Binder swaps in a nanobody against a polyketide cyclase

The target was a polyketide cyclase from Verrucomicrobiota, possibly one domain of it: MNRTVQTKIEIAASPAALWNALVDFSCYPQWNPFLRSVRGEARPGERLALRVCAPDSPSVAMNAEVRTVEPNRELSWTCYWLSPRLLAGDHRFVLEIQGPRKVLLHHGETFQGLLVPCLWPLMEPRCRRGLEAMNAALKKRAESGQR

The starting nanobody, numbered sequentially along its chain: QVQLQESGGGLVQAGGSLRLSCAASGGTGKIVFMAWFRQAPGKAREFAAGITPKEKYTDYEDSVKGRFTISRDNAKNTMYLQMNSLKPEDTAVYYCAAIAIVVVPQSDPGSSYAYWGKGTQVTVSS

Structure prediction before any mutation:
């Protein structure tokens, strides 16, 4: 069974400025309150080492595999806890271009696995708050980079 | 703190059967999932079978599906793995795992913990 947390935010930046902030993983520790660090490259099949910190929670180390990299359009990766059959997440960013300095960012995570029915009431608000915190920080960084 | 004790491992010839048991004790109040993982020599620990409370949902790794059956006795806090039609590639250390939820005010919405047993060896000879 799939469950999805989906958020969106309008960002007053060019698609390239937003994209560059998003794929610059080495700078995540400087601005990202949710994905505290990401080590690796934004290339399909690349393994990423993530440090994830939901609001008011301890940080957790996770590994991921990059799925989609479409410059200025879409970035996604998959990760899992213990086993993909138990709990897997597909983390996805989609840039909906609305103008030269206006992007609607769709940012979500789709969860799968045997643990999802059991854990959903705890997971959903934690994930939503984390995604929204990252959205706000990403907006600030991308809009500042538009100079 | 959840403690897990596996039993039932051993040496068996190919085509044979074994039944593994995992007894859970200690702070068992919010165990929401139990599973068997296995680790073959030189390989990573991999999911084999899992079960939710009250046995409503089960799942199996593809290579064991149809041969292994997971079950749970909630009164005894014990999980079982019936392993039939065993093959040499089933040789591994089998670990019991339990997933528990701990809810505390400042760590809500959720700390999930995995607890592990010490493992039990299963060896399938040809």
């Amino acid at each position: 069974m799939n469950r999805t947390v989906q958020t969106k935010i309008e960002i007053a930046a060019s698609p390239a400025a937003l994209w560059n902030a998003l794929v610059d993983f080495s700078c995540y520790p400087q601005w990202n309150p949710f994905l505290r660090s990401v080590r690796g490259e934004a290339r399909p099949g690349e393994r990423l080492a993530l440090r994830v910190c939901a609001p008011d929670s301890p940080s957790v180390a996770m590994n991921a595999e990059v799925r989609t990299v479409e410059p200025n359009r879409e970035l996604s990766w998959t990760c899992y806890w213990l086993s993909p059959r138990l709990l897997a997440g597909d983390h996805r960013f989609v840039l909906e271009i609305q103008g030269p300095r206006k992007v609607l960012l769709h940012h979500g995570e789709t969860f799968q696995g045997l643990l999802v029915p059991c854990l959903w009431p705890l997971m959903e608000p934690r994930c939503r708050r984390g995604l929204e915190a990252m959205n706000a920080a990403l907006k600030k960084r991308a809009e500042s980079g538009q100079r | 703190q959840v403690q897990l004790q596996e039993s039932g491992g051993g040496l068996v010839q190919a085509g044979g059967s074994l039944r593994l048991s995992c007894a859970a004790s200690g702070g068992t109040g919010k165990i929401v999932f139990m599973a068997w993982f296995r680790q073959a020599p030189g390989k990573a620990r991999e999911f084999a079978a899992g079960i939710t409370p009250k046995e409503k949902y089960t799942d199996y790794e593809d290579s064991v599906k149809g041969r292994f059956t997971i079950s749970r006795d909630n009164a005894k806090n014990t999980m079982y793995l019936q392993m039939n039609s065993l093959k040499p590639e089933d040789t591994a250390v089998y670990y019991c795992a339990a997933i528990a939820i701990v809810v505390v005010p400042q760590s809500d919405p959720g700390s999930s913990y995995a607890y592990w047993g010490k493992g039990t060896q299963v060896t399938v000879s040809s």

Every structure and binding outcome here was computed, and none was measured.

Step 1. Ile99Leu and Gly110His, both in CDR3, together ranked lower than the starting design, which remained the running best. Ile99 had rested against the target's Trp81 and Leu115, and Gly110 had made a backbone hydrogen bond to its Arg126. The variant could not be placed reliably on the target, and neither swap could be singled out as the cause.

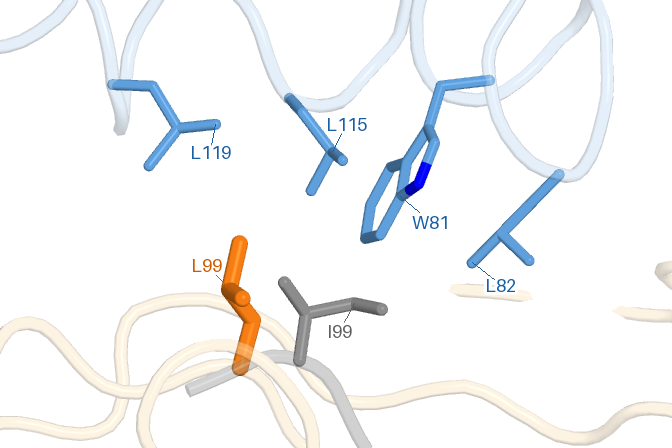
Ile99Leu near Trp81, Leu82, Leu115 and Leu119, with the old side chain gray, the new one orange and the target's residues blue. Each close-up shows one of several predicted models, with close polar atoms joined by dashes; the description keeps to bonds found in a majority of the models.

Step 2. Phe33Lys, in CDR1, was predicted to impair binding and was dropped. Phe33 had lain against the target's Leu86, Leu114 and Leu115, whereas the lysine variant found no convincing placement. Leucines offer nothing to balance a charge, so burying lysine among them was probably costly.

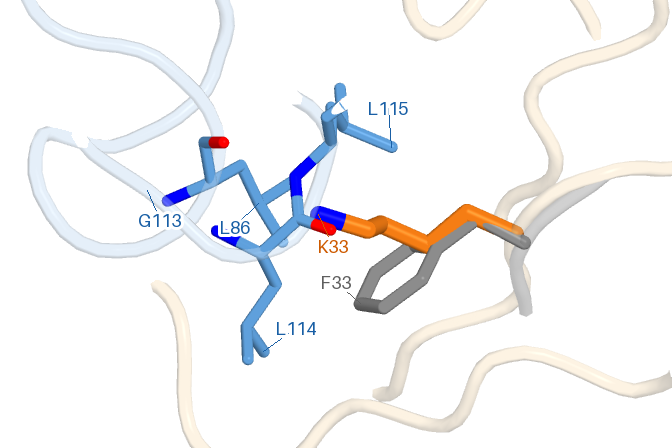
Phe33Lys, overlaid on the earlier pose, near target Leu86, Leu114 and Leu115.

Step 3. Pro53Leu and Asp59Ala, in CDR2, left the ranking about level and were not kept. Neither residue at 53 held on to the target. Ala59 still touched the target's Leu114 but lacked the aspartate's salt bridge to Arg85. The nanobody also shifted, bringing its Thr52 against Cys118 and its Tyr113 against Trp81, which may have offset the loss.

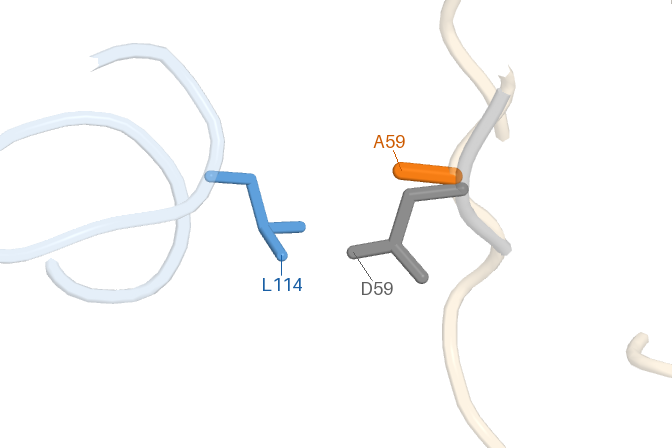
Asp59Ala beside target Leu114, with the old binder overlaid on the new pose.

Step 4. Tyr113Ser, in CDR3, made little predicted difference and was set aside. The tyrosine had only grazed the target's Trp81, and the serine made no lasting contact, so the ring seemed to have contributed little.

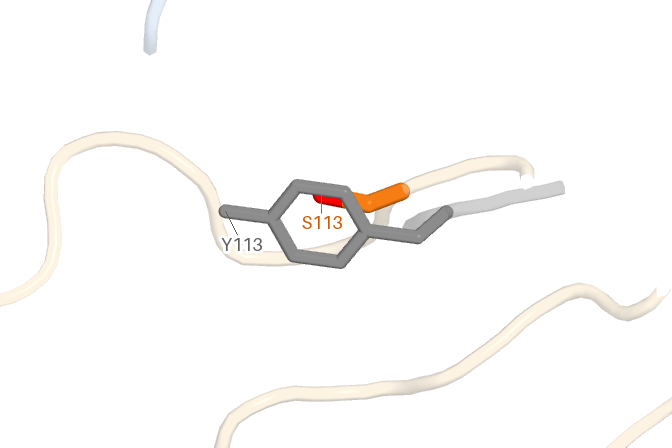
Tyr113Ser, with no target residue close enough to draw.

Step 5. Phe33Leu brought a large predicted gain and became the running best. Leucine met the same target residues as phenylalanine, Leu86, Leu114 and Leu115, while the binder's Tyr57 picked up a contact with Pro117. With the partners at 33 unchanged, the likely explanation was shape: a smaller, more flexible hydrophobic side chain may have settled among the leucines better than a flat ring.

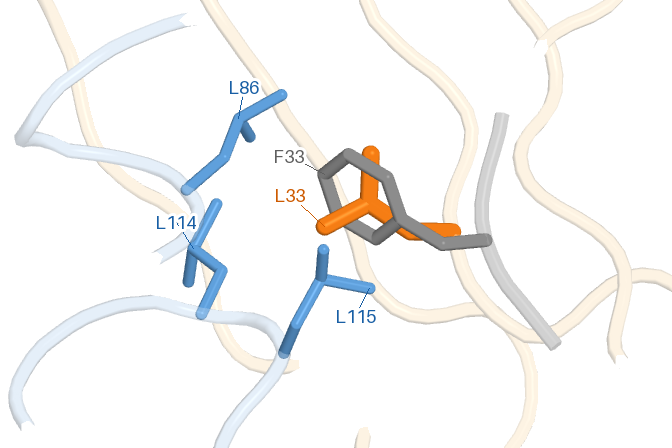
Phe33Leu among target Leu86, Leu114 and Leu115.

Step 6. Val104Tyr and Pro105Asp, in CDR3, ranked higher, and both joined Leu33 in the running best. Neither position had a steady target contact before or after. Elsewhere, the binder's Asp108 formed a salt bridge with Arg126, Ile99 reached Leu82 and Pro109 lay against Leu122, although Tyr57 left Pro117. The pair may have acted indirectly by reshaping the loop, but their separate contributions were unknown.

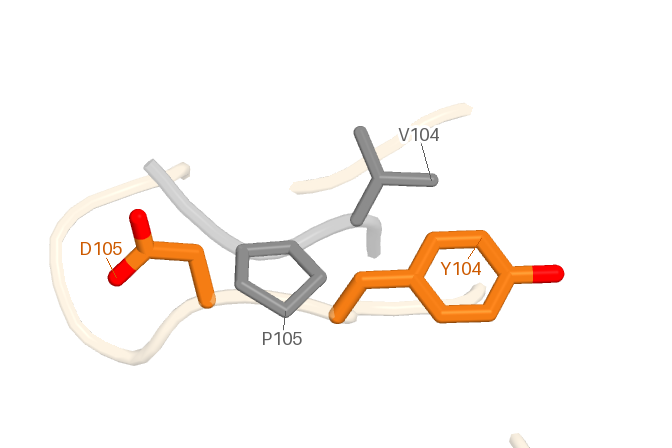
Val104Tyr and Pro105Asp, with no target residue within drawing range.

Step 7. Asp59His was predicted to bind much more weakly than the running best and was discarded. Histidine still touched the target's Leu114, but hydrogen-bonded to and leaned on Arg85 in place of the salt bridge. The binder's Tyr60 lost its backbone hydrogen bond to that arginine, while Ala114 gained a contact with Trp81. Since alanine had been tolerated in step 3, in a shifted pose, the ring's bulk may have mattered as well as the missing charge.

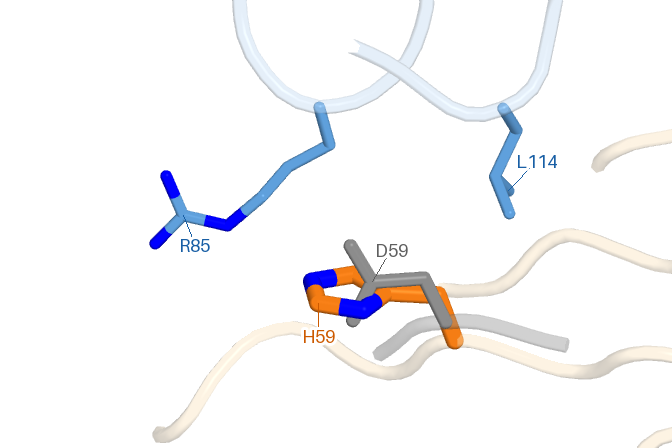
Asp59His beside target Arg85 and Leu114.

Step 8. With Leu33Val the design ranked lower, so leucine stayed. Valine kept the target's Leu114 and Leu115 but no longer reached Leu86. The binder's Ile99 and Ala114 also came away from Leu82, and Ile101 from Leu122. Valine was apparently too short to fill the site.

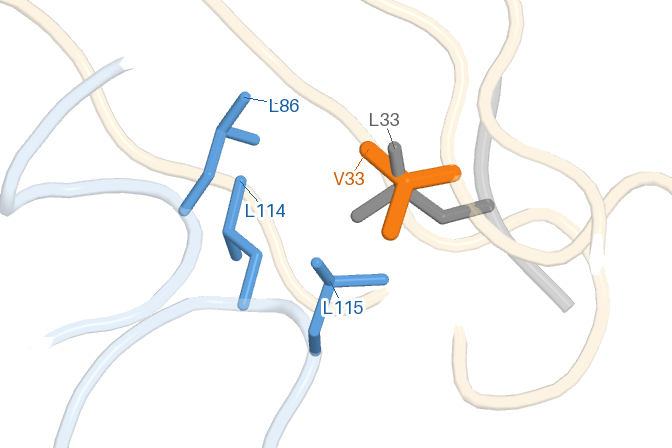
Leu33Val near target Leu86, Leu114 and Leu115.

Step 9. Thr52Asn, in CDR2, was a predicted loss and was not adopted. Threonine had sat against the target's Cys118, whereas asparagine hydrogen-bonded to the backbone of Leu114. At the target's Trp81, the binder's Ala114 gained contact and Ser112 lost it. The new hydrogen bond seemingly did not make up for the lost packing.

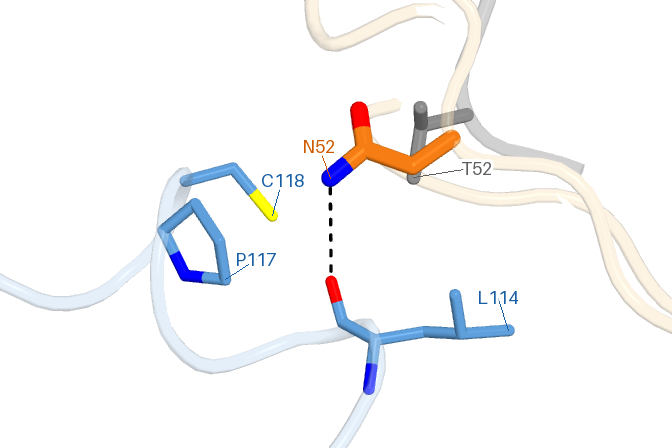
Thr52Asn near target Leu114, Pro117 and Cys118.

Step 10. Lys30Ser, in CDR1, ranked about the same, and the running best stood. Neither side chain engaged the target consistently, which probably explained why removing the charge mattered so little.

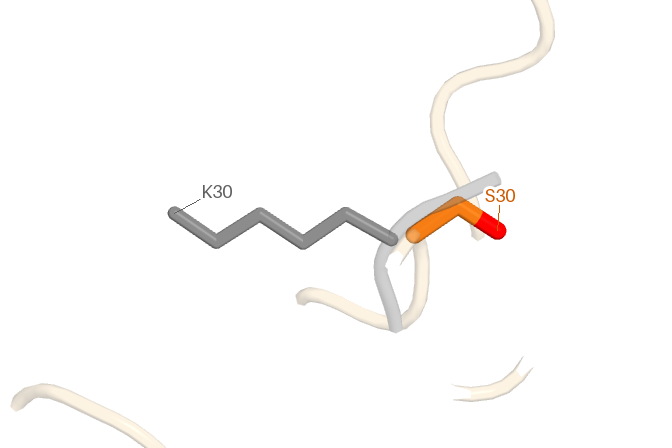
Lys30Ser, with no target residue near enough to show.

Step 11. Val32Ile in CDR1 and Pro109Glu in CDR3 were together predicted to weaken binding and were dropped. Isoleucine added the target's Leu115 and Leu119 to valine's contact with Cys118. Glutamate gave up proline's packing on Leu122 and made a salt bridge with Arg129, but lay near the target's similarly charged Asp56. The binder's Asp108 lost its bridge to Arg126, and Ile99 and Ala114 lost Leu82. Repulsion may have contributed, though neither swap was tested alone.

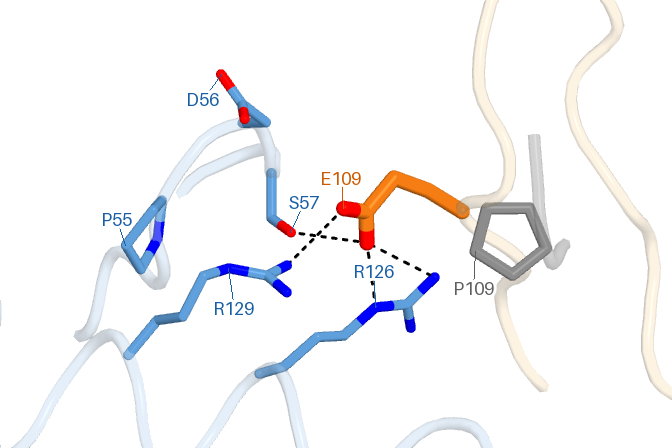
Pro109Glu near target Asp56, Arg126 and Arg129, with the old binder overlaid on the new pose.

Step 12. Lys54Arg, in CDR2, left predicted binding essentially unchanged and was not carried forward. One positive side chain replaced another, and neither had a stable partner on the target.

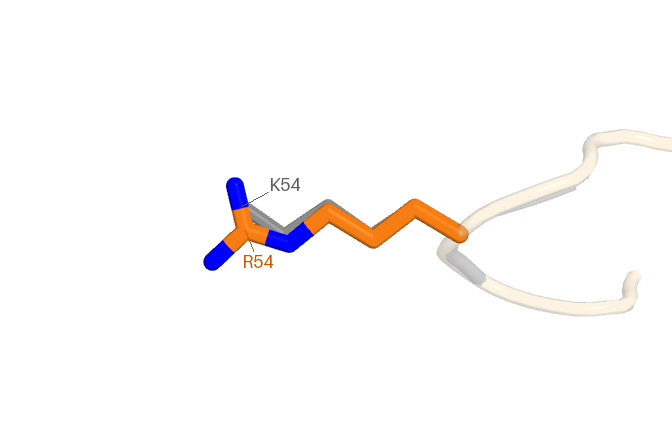
Lys54Arg, with no target residue close enough to appear.

Step 13. Asp59Gln ranked below the running best, so aspartate remained. Glutamine kept the contact with the target's Leu114 but lost the bridge to Arg85, and the binder's Ser112 and Ala114 parted from Trp81 and Leu82, respectively. As with histidine, a larger side chain without a negative charge seemed a poor fit.

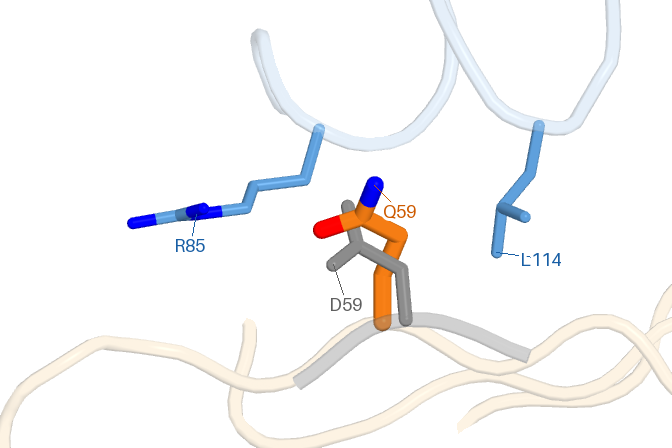
Asp59Gln beside target Arg85 and Leu114.

Step 14. Val32Leu and the CDR3 swap Ala114Glu produced a large predicted loss and were discarded. Leu32 touched the target's Leu119 instead of Cys118. Glu114 stayed against Leu82, placing a charge beside a hydrophobic side chain. Although the binder's Tyr57 gained Pro117, Phe37 lost Leu82, Ile101 lost Leu122 and Asp108 lost Arg126. Either swap could have unsettled the interface.

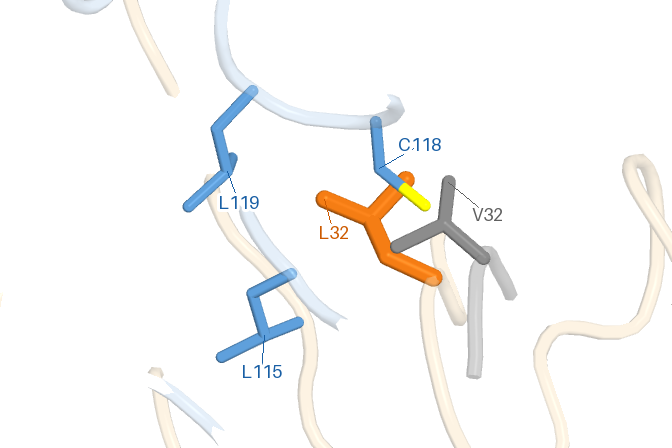
Val32Leu near target Leu115, Cys118 and Leu119.

Step 15. Leu33Tyr ranked far lower and was not kept. Leucine's packing against the target's Leu86, Leu114 and Leu115 gave way to a complex that could not be modelled with confidence. Tyrosine presumably brought back the awkward ring of phenylalanine and added a hydroxyl to a hydrophobic site.

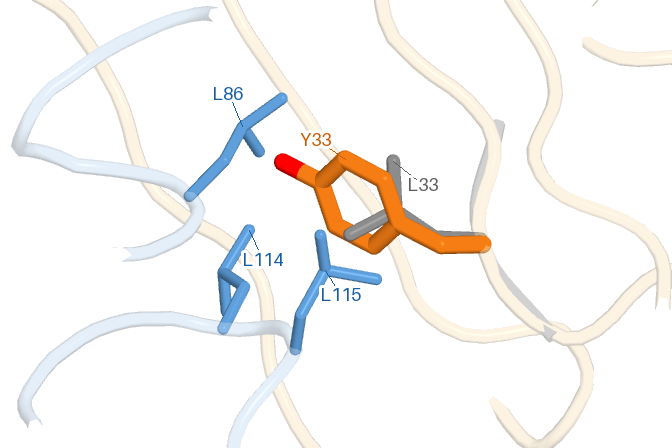
Leu33Tyr, overlaid on the earlier pose, near target Leu86, Leu114 and Leu115.

Step 16. Ala114Val gave no clear predicted change, and alanine stayed. Both residues lay against the target's Leu82. The binder's Tyr57 gained Pro117, and its Tyr104 reached the target's Ser57 and Pro58. Meanwhile, its Val32, Asp108 and Pro109 lost Cys118, Arg126 and Leu122, respectively, so the changes may have roughly cancelled.

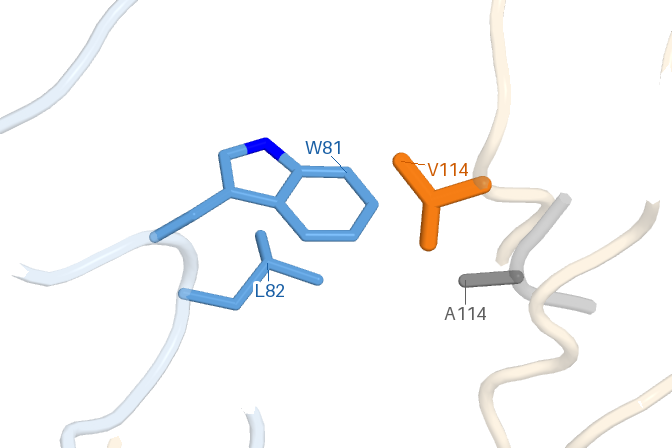
Ala114Val near target Trp81 and Leu82.

Step 17. Thr52Val was predicted to impair binding and was dropped. Valine, similar in shape to threonine but lacking its hydroxyl, touched the target's Leu114 instead of Cys118. Asparagine had also lost Cys118, suggesting that threonine's combination of shape and polarity helped hold that contact.

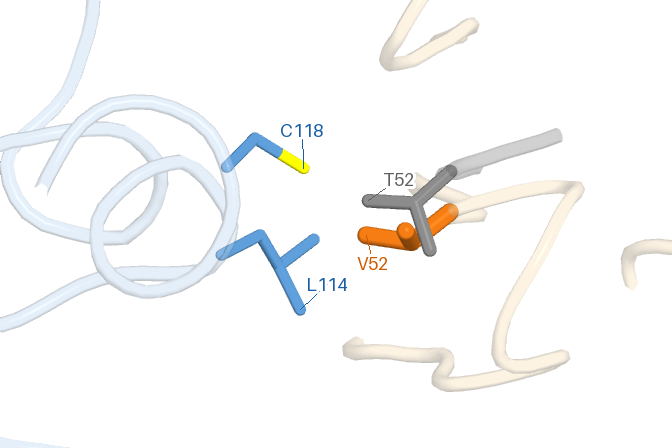
Thr52Val near target Leu114 and Cys118.

The best design overall came from step 6 and carried Phe33Leu, Val104Tyr and Pro105Asp. It ranked far higher than the start, with a moderately confident predicted interface.

Its sequence was: QVQLQESGGGLVQAGGSLRLSCAASGGTGKIVLMAWFRQAPGKAREFAAGITPKEKYTDYEDSVKGRFTISRDNAKNTMYLQMNSLKPEDTAVYYCAAIAIVVYDQSDPGSSYAYWGKGTQVTVSS

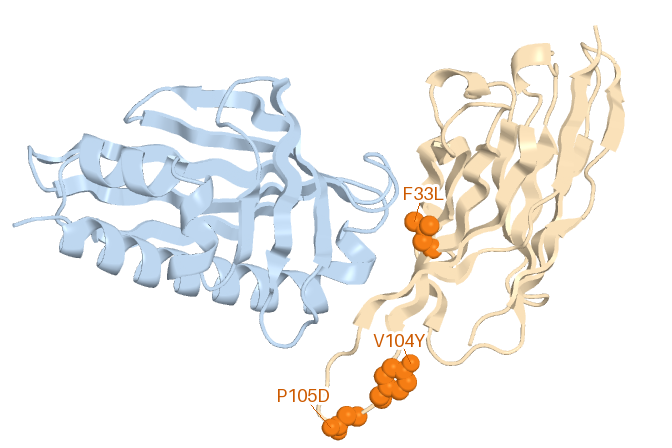
The whole final complex, with the target pale blue, the binder pale orange and side chains that differ from the start as orange spheres.

The predictions favored a binder that covered the target's hydrophobic loop and helix residues with well-sized, mostly nonpolar side chains. The clearest preference was for leucine at binder position 33, against Leu86, Leu114 and Leu115. The framework's Phe37 and Phe47 between them covered Leu82, Ser83 and Leu86. In CDR3, Ile99, Ser112 and Ala114 covered the region around Trp81 and Leu82, with valine also tolerated at 114. Along the target's helix, the binder's Val32 and Thr52 met Cys118, and Ile101 and Pro109 met Leu122.

The favored design also paired acids with the target's arginines: Asp59 and Asp62 with Arg85, and Asp108 with Arg126, supported by backbone hydrogen bonds from Tyr60 and Gly110, respectively. Tyr104 and Asp105 were favored as a pair without steady target contacts, while the swaps tried at 30, 54 and 113 mattered little.

The predictions argued against charged, aromatic or shorter side chains at binder position 33, larger neutral ones at 59, and asparagine or valine at 52. More tentatively, since they came only in pairs, they argued against enlarging Val32, replacing Ile99 or Gly110, and placing glutamate at 109 or 114.